The binder covered a surface of a Spirosoma head-tail adaptor protein made mostly of strands, where small and hydrophobic side chains lay beside an acidic stretch and its neighboring loops. The design was a helical minibinder of 77 residues. All structures and binding outcomes here came from computational models, and none was measured.

Target sequence: MIKQYPYQLWVLAVAESDVDNQGNFLESESQFVLTASCRDEANTGGQTVQLADSSTIKYDTLIQLPKSCPVIEAGASIKVLDGSTLRVEGIVKRFSRDQLHCRLWV

Starting binder: QLEFKSRKELLRFLYGNPELAYLIWRDIMKANGFSDEEVEGARDQFFQSPRVTFNPSARPFRYTKDELAAMVNARLQ

Modelled complex:
């Protein structure tokens, strides 16, 4: 049976600097974080996507996501992994939430 | 039973107890549809940066302070 979302979307996230319970300084940290299951599709046809400001750009990869996926802001760094295998790496151009699924253009 | 005055206080407690935080994070990830393999594949990254990985402001972390506290207290029994 073919899985609808067989790959893993990882998104670069940041924890800002803070102080722990004992008063010790904690520096800001960043790391890619497992965020959603997904399926990537290469844009072999040179298609474009309309951005929020109505401009149009080409994208490299369309990523299909379940509708429960959190919002992923344009400009975010992402990776798509199949286990340990890197499939896609890039910067988000647009995120869209539909009734049945989400989409991410990278 | 531990009581927490705020979500921030609860999270600071969890970050000071990373093995417990991992178990709670793992429970939440599985409840939100991630497979055992996906969660295990993220284990090393969790321990590199628990504060980044366990972010209650983002999905799948929809739990209130009281719900998270209940999960903490259940694990401490």

At the start, binder helix 1 reached target D18 and V19. Helix 2 and the following loop lay against target L34, helix 3 crossed target Q8, W10 and Q31, and helix 4 met target A13, A15, L26 and E29. Each trial was compared with the baseline, the best design up to that point.

## Trial 1: R12→K

R12→K in binder helix 1 made predicted binding much weaker. The arginine had formed a salt bridge with target D18 and a hydrogen bond to the backbone of target V19. With lysine, the binder could not be placed reliably. Positive charge alone was apparently insufficient, perhaps because lysine lacks the broad, flat end that lets arginine touch several groups at once. The baseline kept R12.

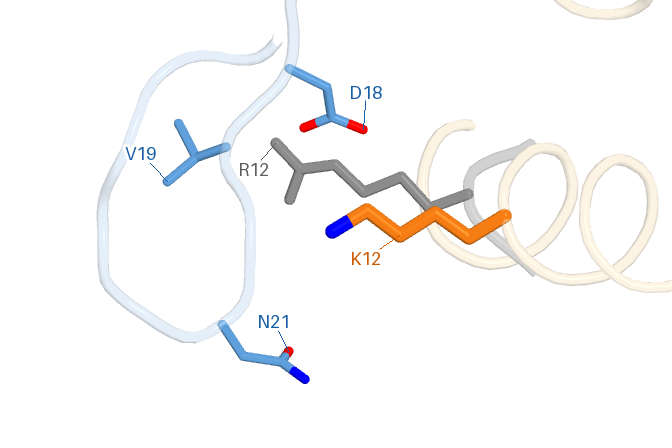
R12→K near target D18, V19 and N21, with the old side chain in gray, the new one in orange and target residues in blue. Here and below, any dashes link polar atoms that lie close in one sampled model; the description keeps to bonds found in a majority of the models.

## Trial 2: P56→Y

Predicted binding was stronger with P56→Y in helix 4. The proline had made no consistent contact, whereas the tyrosine lay across target V11, A13, V33 and T35. These short side chains plausibly left room for an aromatic ring to cover their nonpolar surface. Elsewhere, binder R12 exchanged its hydrogen bond to target V19 for contacts along V19, D20 and N21, and binder A42 left target L34. Y56 entered the baseline.

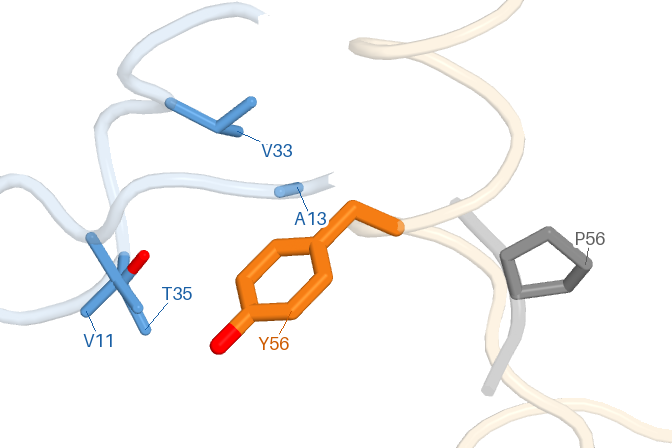
P56→Y beside target V11, A13, V33 and T35, with the old binder laid onto the new pose.

## Trial 3: Y56→L

Replacing that tyrosine, Y56→L, gave much weaker predicted binding. The ring had spanned target V11, A13, V33 and T35, and the leucine variant had no dependable docking arrangement. Since both proline and leucine fared worse than tyrosine, the patch seemed to need reach and a flat face as well as hydrophobicity. Y56 stayed.

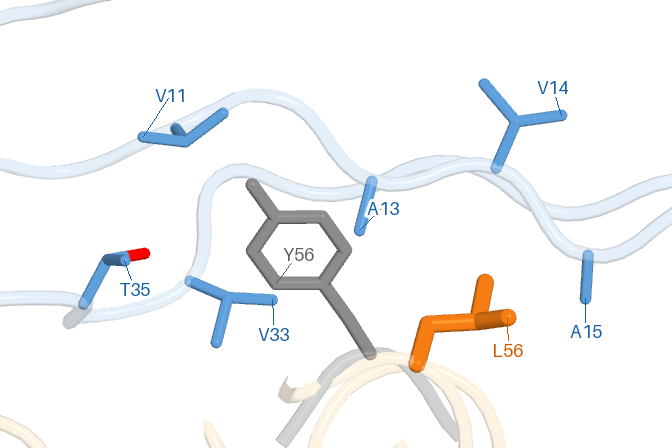
Y56→L among target V11, A13, V33 and T35.

## Trial 4: R51→M

With R51→M in helix 4, predicted binding became far weaker. R51 had rested against target A15 and L26, hydrogen-bonded to the backbone of E16 and E27, and formed a salt bridge with E29. Methionine offers a long nonpolar chain but none of those polar interactions, which may explain why the modelled complex became uncertain. The substitution was dropped.

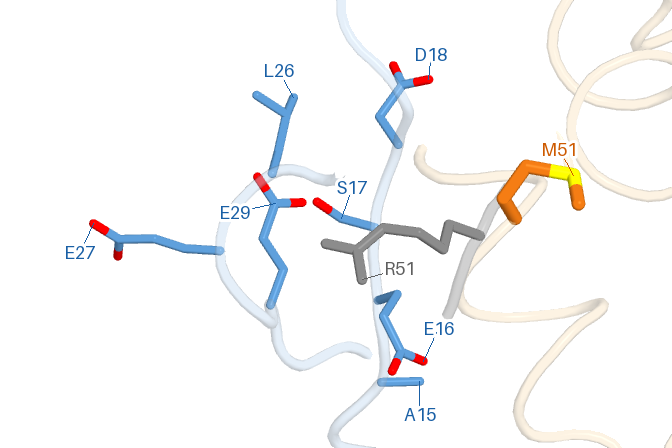
R51→M near target A15, E16, L26, E27 and E29.

## Trial 5: R12→Y and Q45→M

Together, R12→Y in helix 1 and Q45→M in helix 3 made predicted binding stronger. Y12 replaced the salt bridge to target D18 with a hydrogen bond and lay against D18, D20 and L26. M45 kept glutamine's contact with target W10 and its backbone hydrogen bond to Q31, and added side-chain packing with Q31, V33 and L34, a largely nonpolar setting suited to methionine.

Binder K8 took up a salt bridge with target D18, binder E9 gained a backbone hydrogen bond to target N21, and binder A42 returned to target L34. Binder Y15 lost target D20 and L26, and binder V52 lost target S30. This trial could not divide the credit, and both substitutions were carried forward.

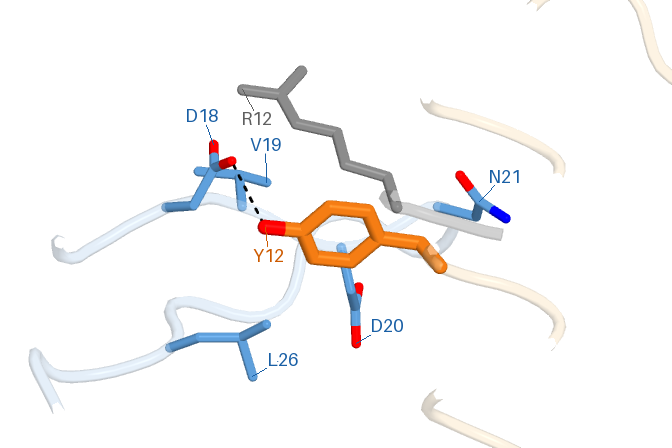
R12→Y beside target D18, V19, D20, N21 and L26.

## Trial 6: A42→W

A42→W in helix 3 left predicted binding much weaker. The alanine had touched target L34, and the tryptophan reached both L34 and W10. New contacts also appeared at target N21, P70 and V71, but binder E38 lost its hold on target Q8, and binder E9 its hydrogen bond to N21. The bulky ring may have shifted the binder, although the contacts did not clearly explain so large a decline. A42 was retained.

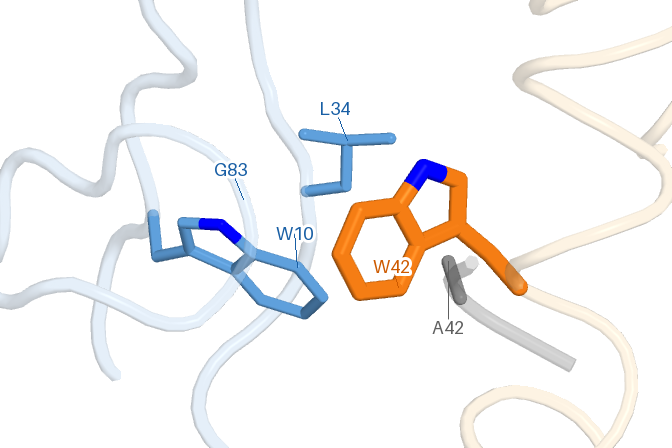
A42→W next to target W10 and L34.

## Trial 7: Y12→R

Predicted binding was far weaker after the reversal Y12→R. Arginine restored its salt bridge with target D18 and hydrogen bond to the V19 backbone, but lacked tyrosine's contact with L26. The links from binder K8 to target D18 and from binder E9 to target N21 also disappeared. Because M45 remained, this trial isolated a benefit of tyrosine, which perhaps covered the surface while leaving D18 available to K8. The baseline kept Y12.

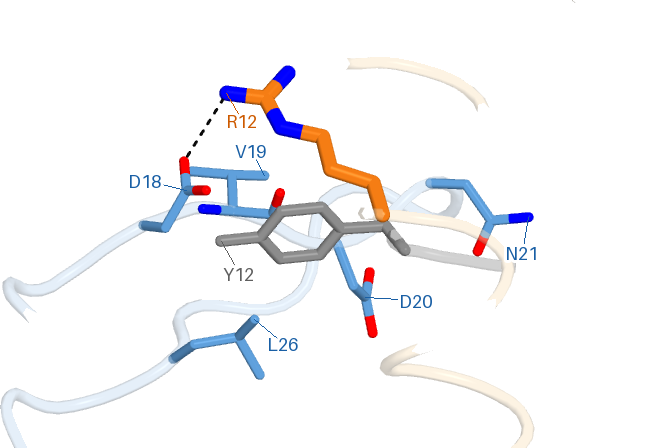
Y12→R near target D18, V19, D20 and L26.

## Trial 8: F13→W and F34→A

Combining F13→W in helix 1 with F34→A in the loop after helix 2 produced much weaker predicted binding. Binder F13 had only grazed target N21, while binder F34 had nestled against target L34 and A36. The variant's position on the target was unresolved. Removing the loop's ring was a plausible cause, but the added bulk at position 13 could also have mattered. Neither was kept.

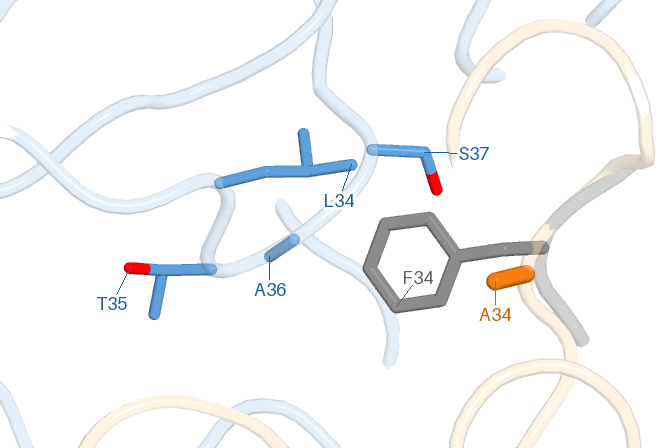
F34→A by target L34, T35 and A36, with the variant laid onto the earlier design's pose.

## Trial 9: F13→D and R59→G

The pair F13→D and R59→G also made predicted binding far weaker. Binder F13 had brushed target N21, and R59 in helix 4 had leaned on target P70. Neither replacement held a lasting contact, and binder S49 lost its hydrogen bond to target E29. Both aspartate and glycine can destabilize helices, but their effects were not separated. The baseline was unchanged.

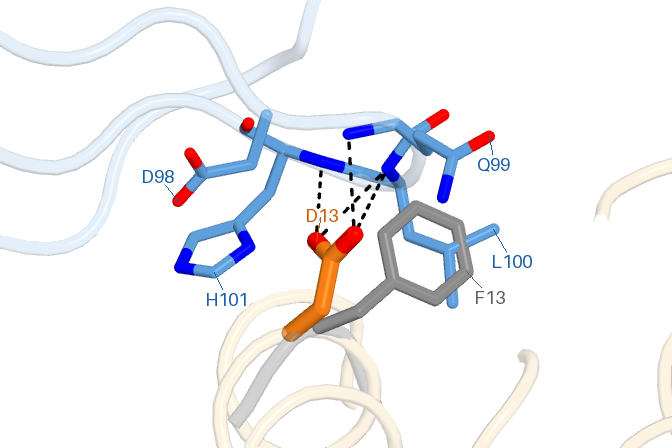
F13→D with target D98, Q99, L100 and H101, the old binder laid onto the new pose.

## Trial 10: F34→H

On its own, F34→H gave much weaker predicted binding. Phenylalanine had fitted against target L34 and A36, whereas histidine only skimmed T35 and A36. Binder M29 lost target L34 as well. A smaller, more polar ring seemed a poor match for this hydrophobic spot, and F34 remained.

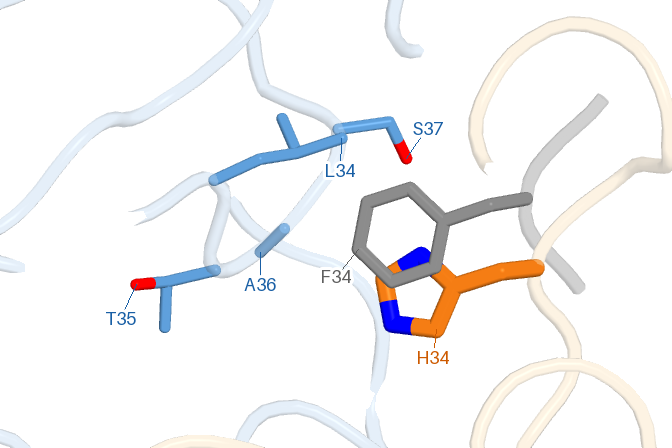
F34→H beside target L34, T35 and A36.

## Trial 11: V52→I

Predicted binding turned far weaker with V52→I in helix 4. Valine had sat against target A13, A15 and E29, and isoleucine yielded no trustworthy placement of the binder. The extra carbon may have been too much for a close fit against the strand, though no clash was established. V52 was kept.

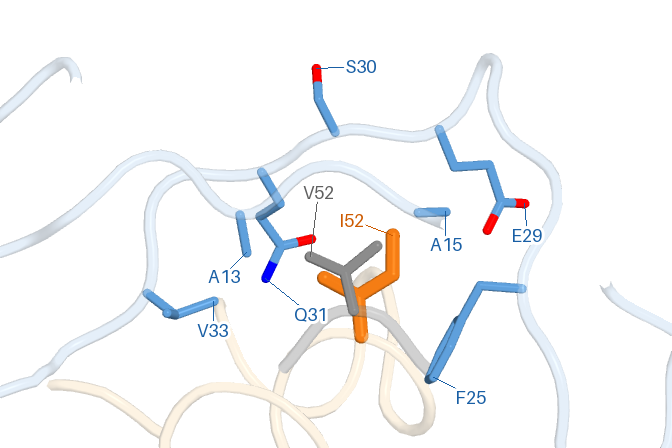
V52→I among target A13, A15, E29 and Q31.

## Trial 12: M45→N and R51→P

M45→N with R51→P resulted in much weaker predicted binding, and the complex could not be modelled with confidence. Asparagine is shorter and more polar than the methionine that had covered target W10, Q31, V33 and L34. Proline could not supply arginine's bonds to target E16, E27 and E29, and might have distorted helix 4. Either could have been responsible, and both were discarded.

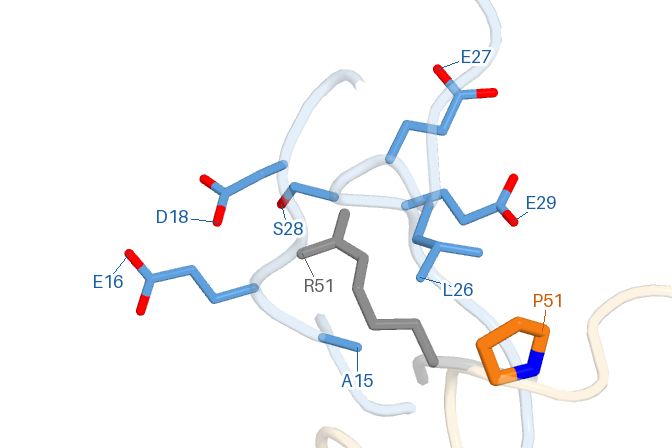
R51→P near target A15, E16, L26, E27 and E29.

## Trial 13: F34→W and Y56→F

Two aromatic exchanges, F34→W and Y56→F, left predicted binding far weaker. F56 kept tyrosine's contacts with target V11, A13, V33 and T35. W34 touched target L34 and T35 instead of L34 and A36, while binder M29 lost target L34 and binder E38 lost target Q8. These losses suggested crowding around the loop, but a role for the missing tyrosine hydroxyl could not be excluded. The baseline stood.

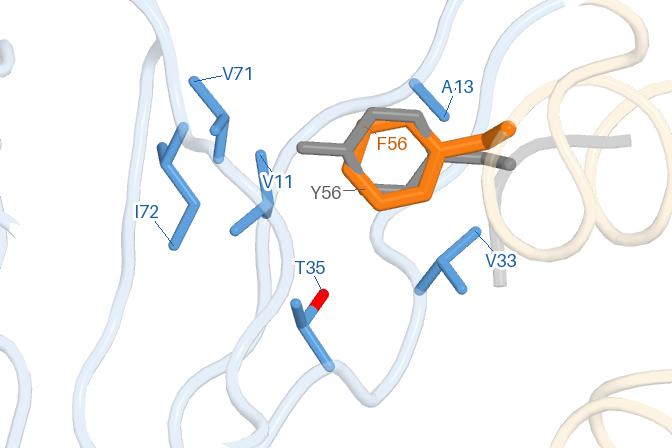
Y56→F over target V11, A13, V33 and T35.

## Trial 14: Y12→E

Y12→E made predicted binding much weaker. Tyrosine had engaged target D18, D20 and L26, but glutamate found no stable partner, probably because D18 and D20 repelled it. Binder K8, E9 and M29 also lost their links to target D18, N21 and L34, respectively. Y12 stayed in place.

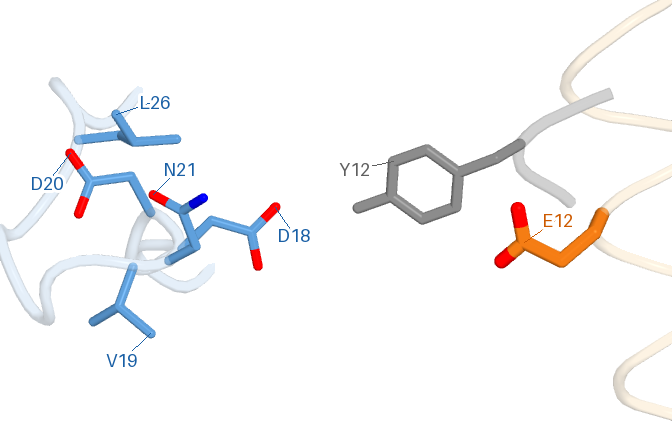
Y12→E near target D18, D20 and L26.

## Trial 15: E9→I

Far weaker predicted binding followed E9→I in helix 1. E9 had hydrogen-bonded to target N21 through its backbone, and the variant had no well-defined bound position. Isoleucine has the same backbone groups, so that contact did not explain the result. E9 was retained.

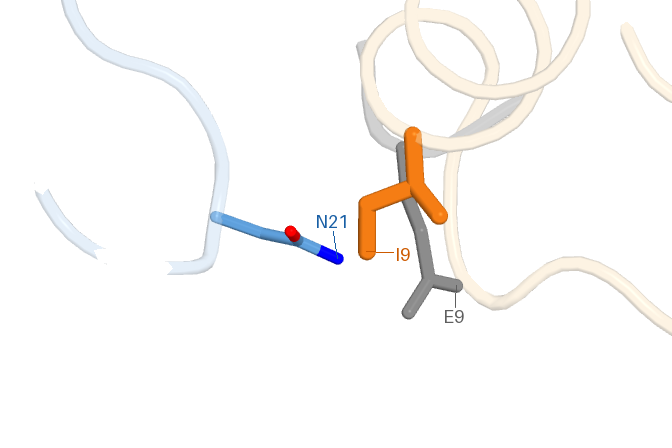
E9→I beside target N21.

## Trial 16: P60→V

With P60→V in helix 4, predicted binding was stronger. The proline had had no regular partner, whereas valine met target P70, as did neighboring binder F61. Valine may have added nonpolar contact while letting the helix settle differently. Binder Y12 gained a hydrogen bond to the target V19 backbone and contact with N21, but left L26. Binder E9 lost its bond to target N21, and binder E38 lost its packing with target Q8 while keeping the hydrogen bond. V60 joined the baseline.

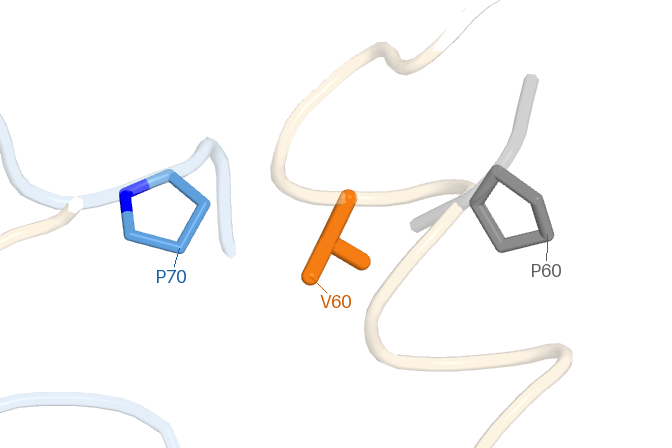
P60→V next to target P70, with the old binder laid onto the new pose.

## The resulting design

The best design carried R12→Y, Q45→M, P56→Y and P60→V. Its predicted binding was much stronger than that of the starting binder, and its interface was modelled with confidence.

Final binder: QLEFKSRKELLYFLYGNPELAYLIWRDIMKANGFSDEEVEGARDMFFQSPRVTFNYSARVFRYTKDELAAMVNARLQ

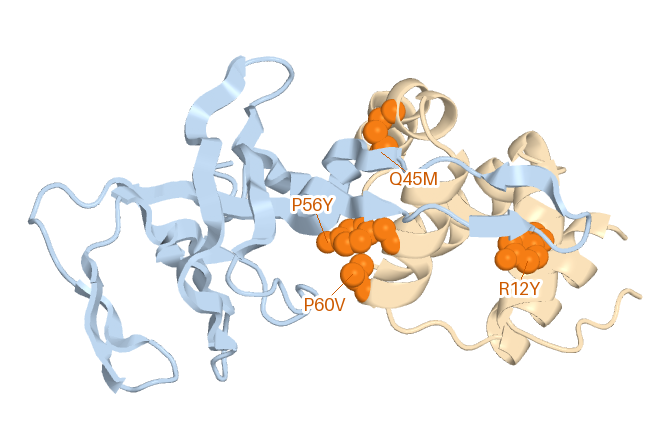
The whole final complex, with the target in pale blue, the binder in pale orange and the side chains that differ from the start as orange spheres.

## What this target wants

The predictions favored nonpolar coverage of the target's strands, with side chains matched closely in size. Binder Y56 spread over target V11, A13, V33 and T35, binder F34 and M29 met target L34, and a compact V52 fitted by target A13. Binder M45 lay across target W10, Q31 and V33, although its benefit was never isolated. Valine at binder position 60 extended the interface to target P70.

On the acidic side, the predictions favored arginine at binder position 51, bonding to target E29 and the nearby backbone. They also favored tyrosine at position 12, hydrogen-bonding to target D18 while binder K8 supplied the salt bridge.

They argued against charged residues at binder position 12, especially an acid facing target D18 and D20, and against methionine at 51, leucine at 56, histidine at 34 and isoleucine at 9. Extra bulk at positions 42 and 52 was also disfavored, even where it added contacts.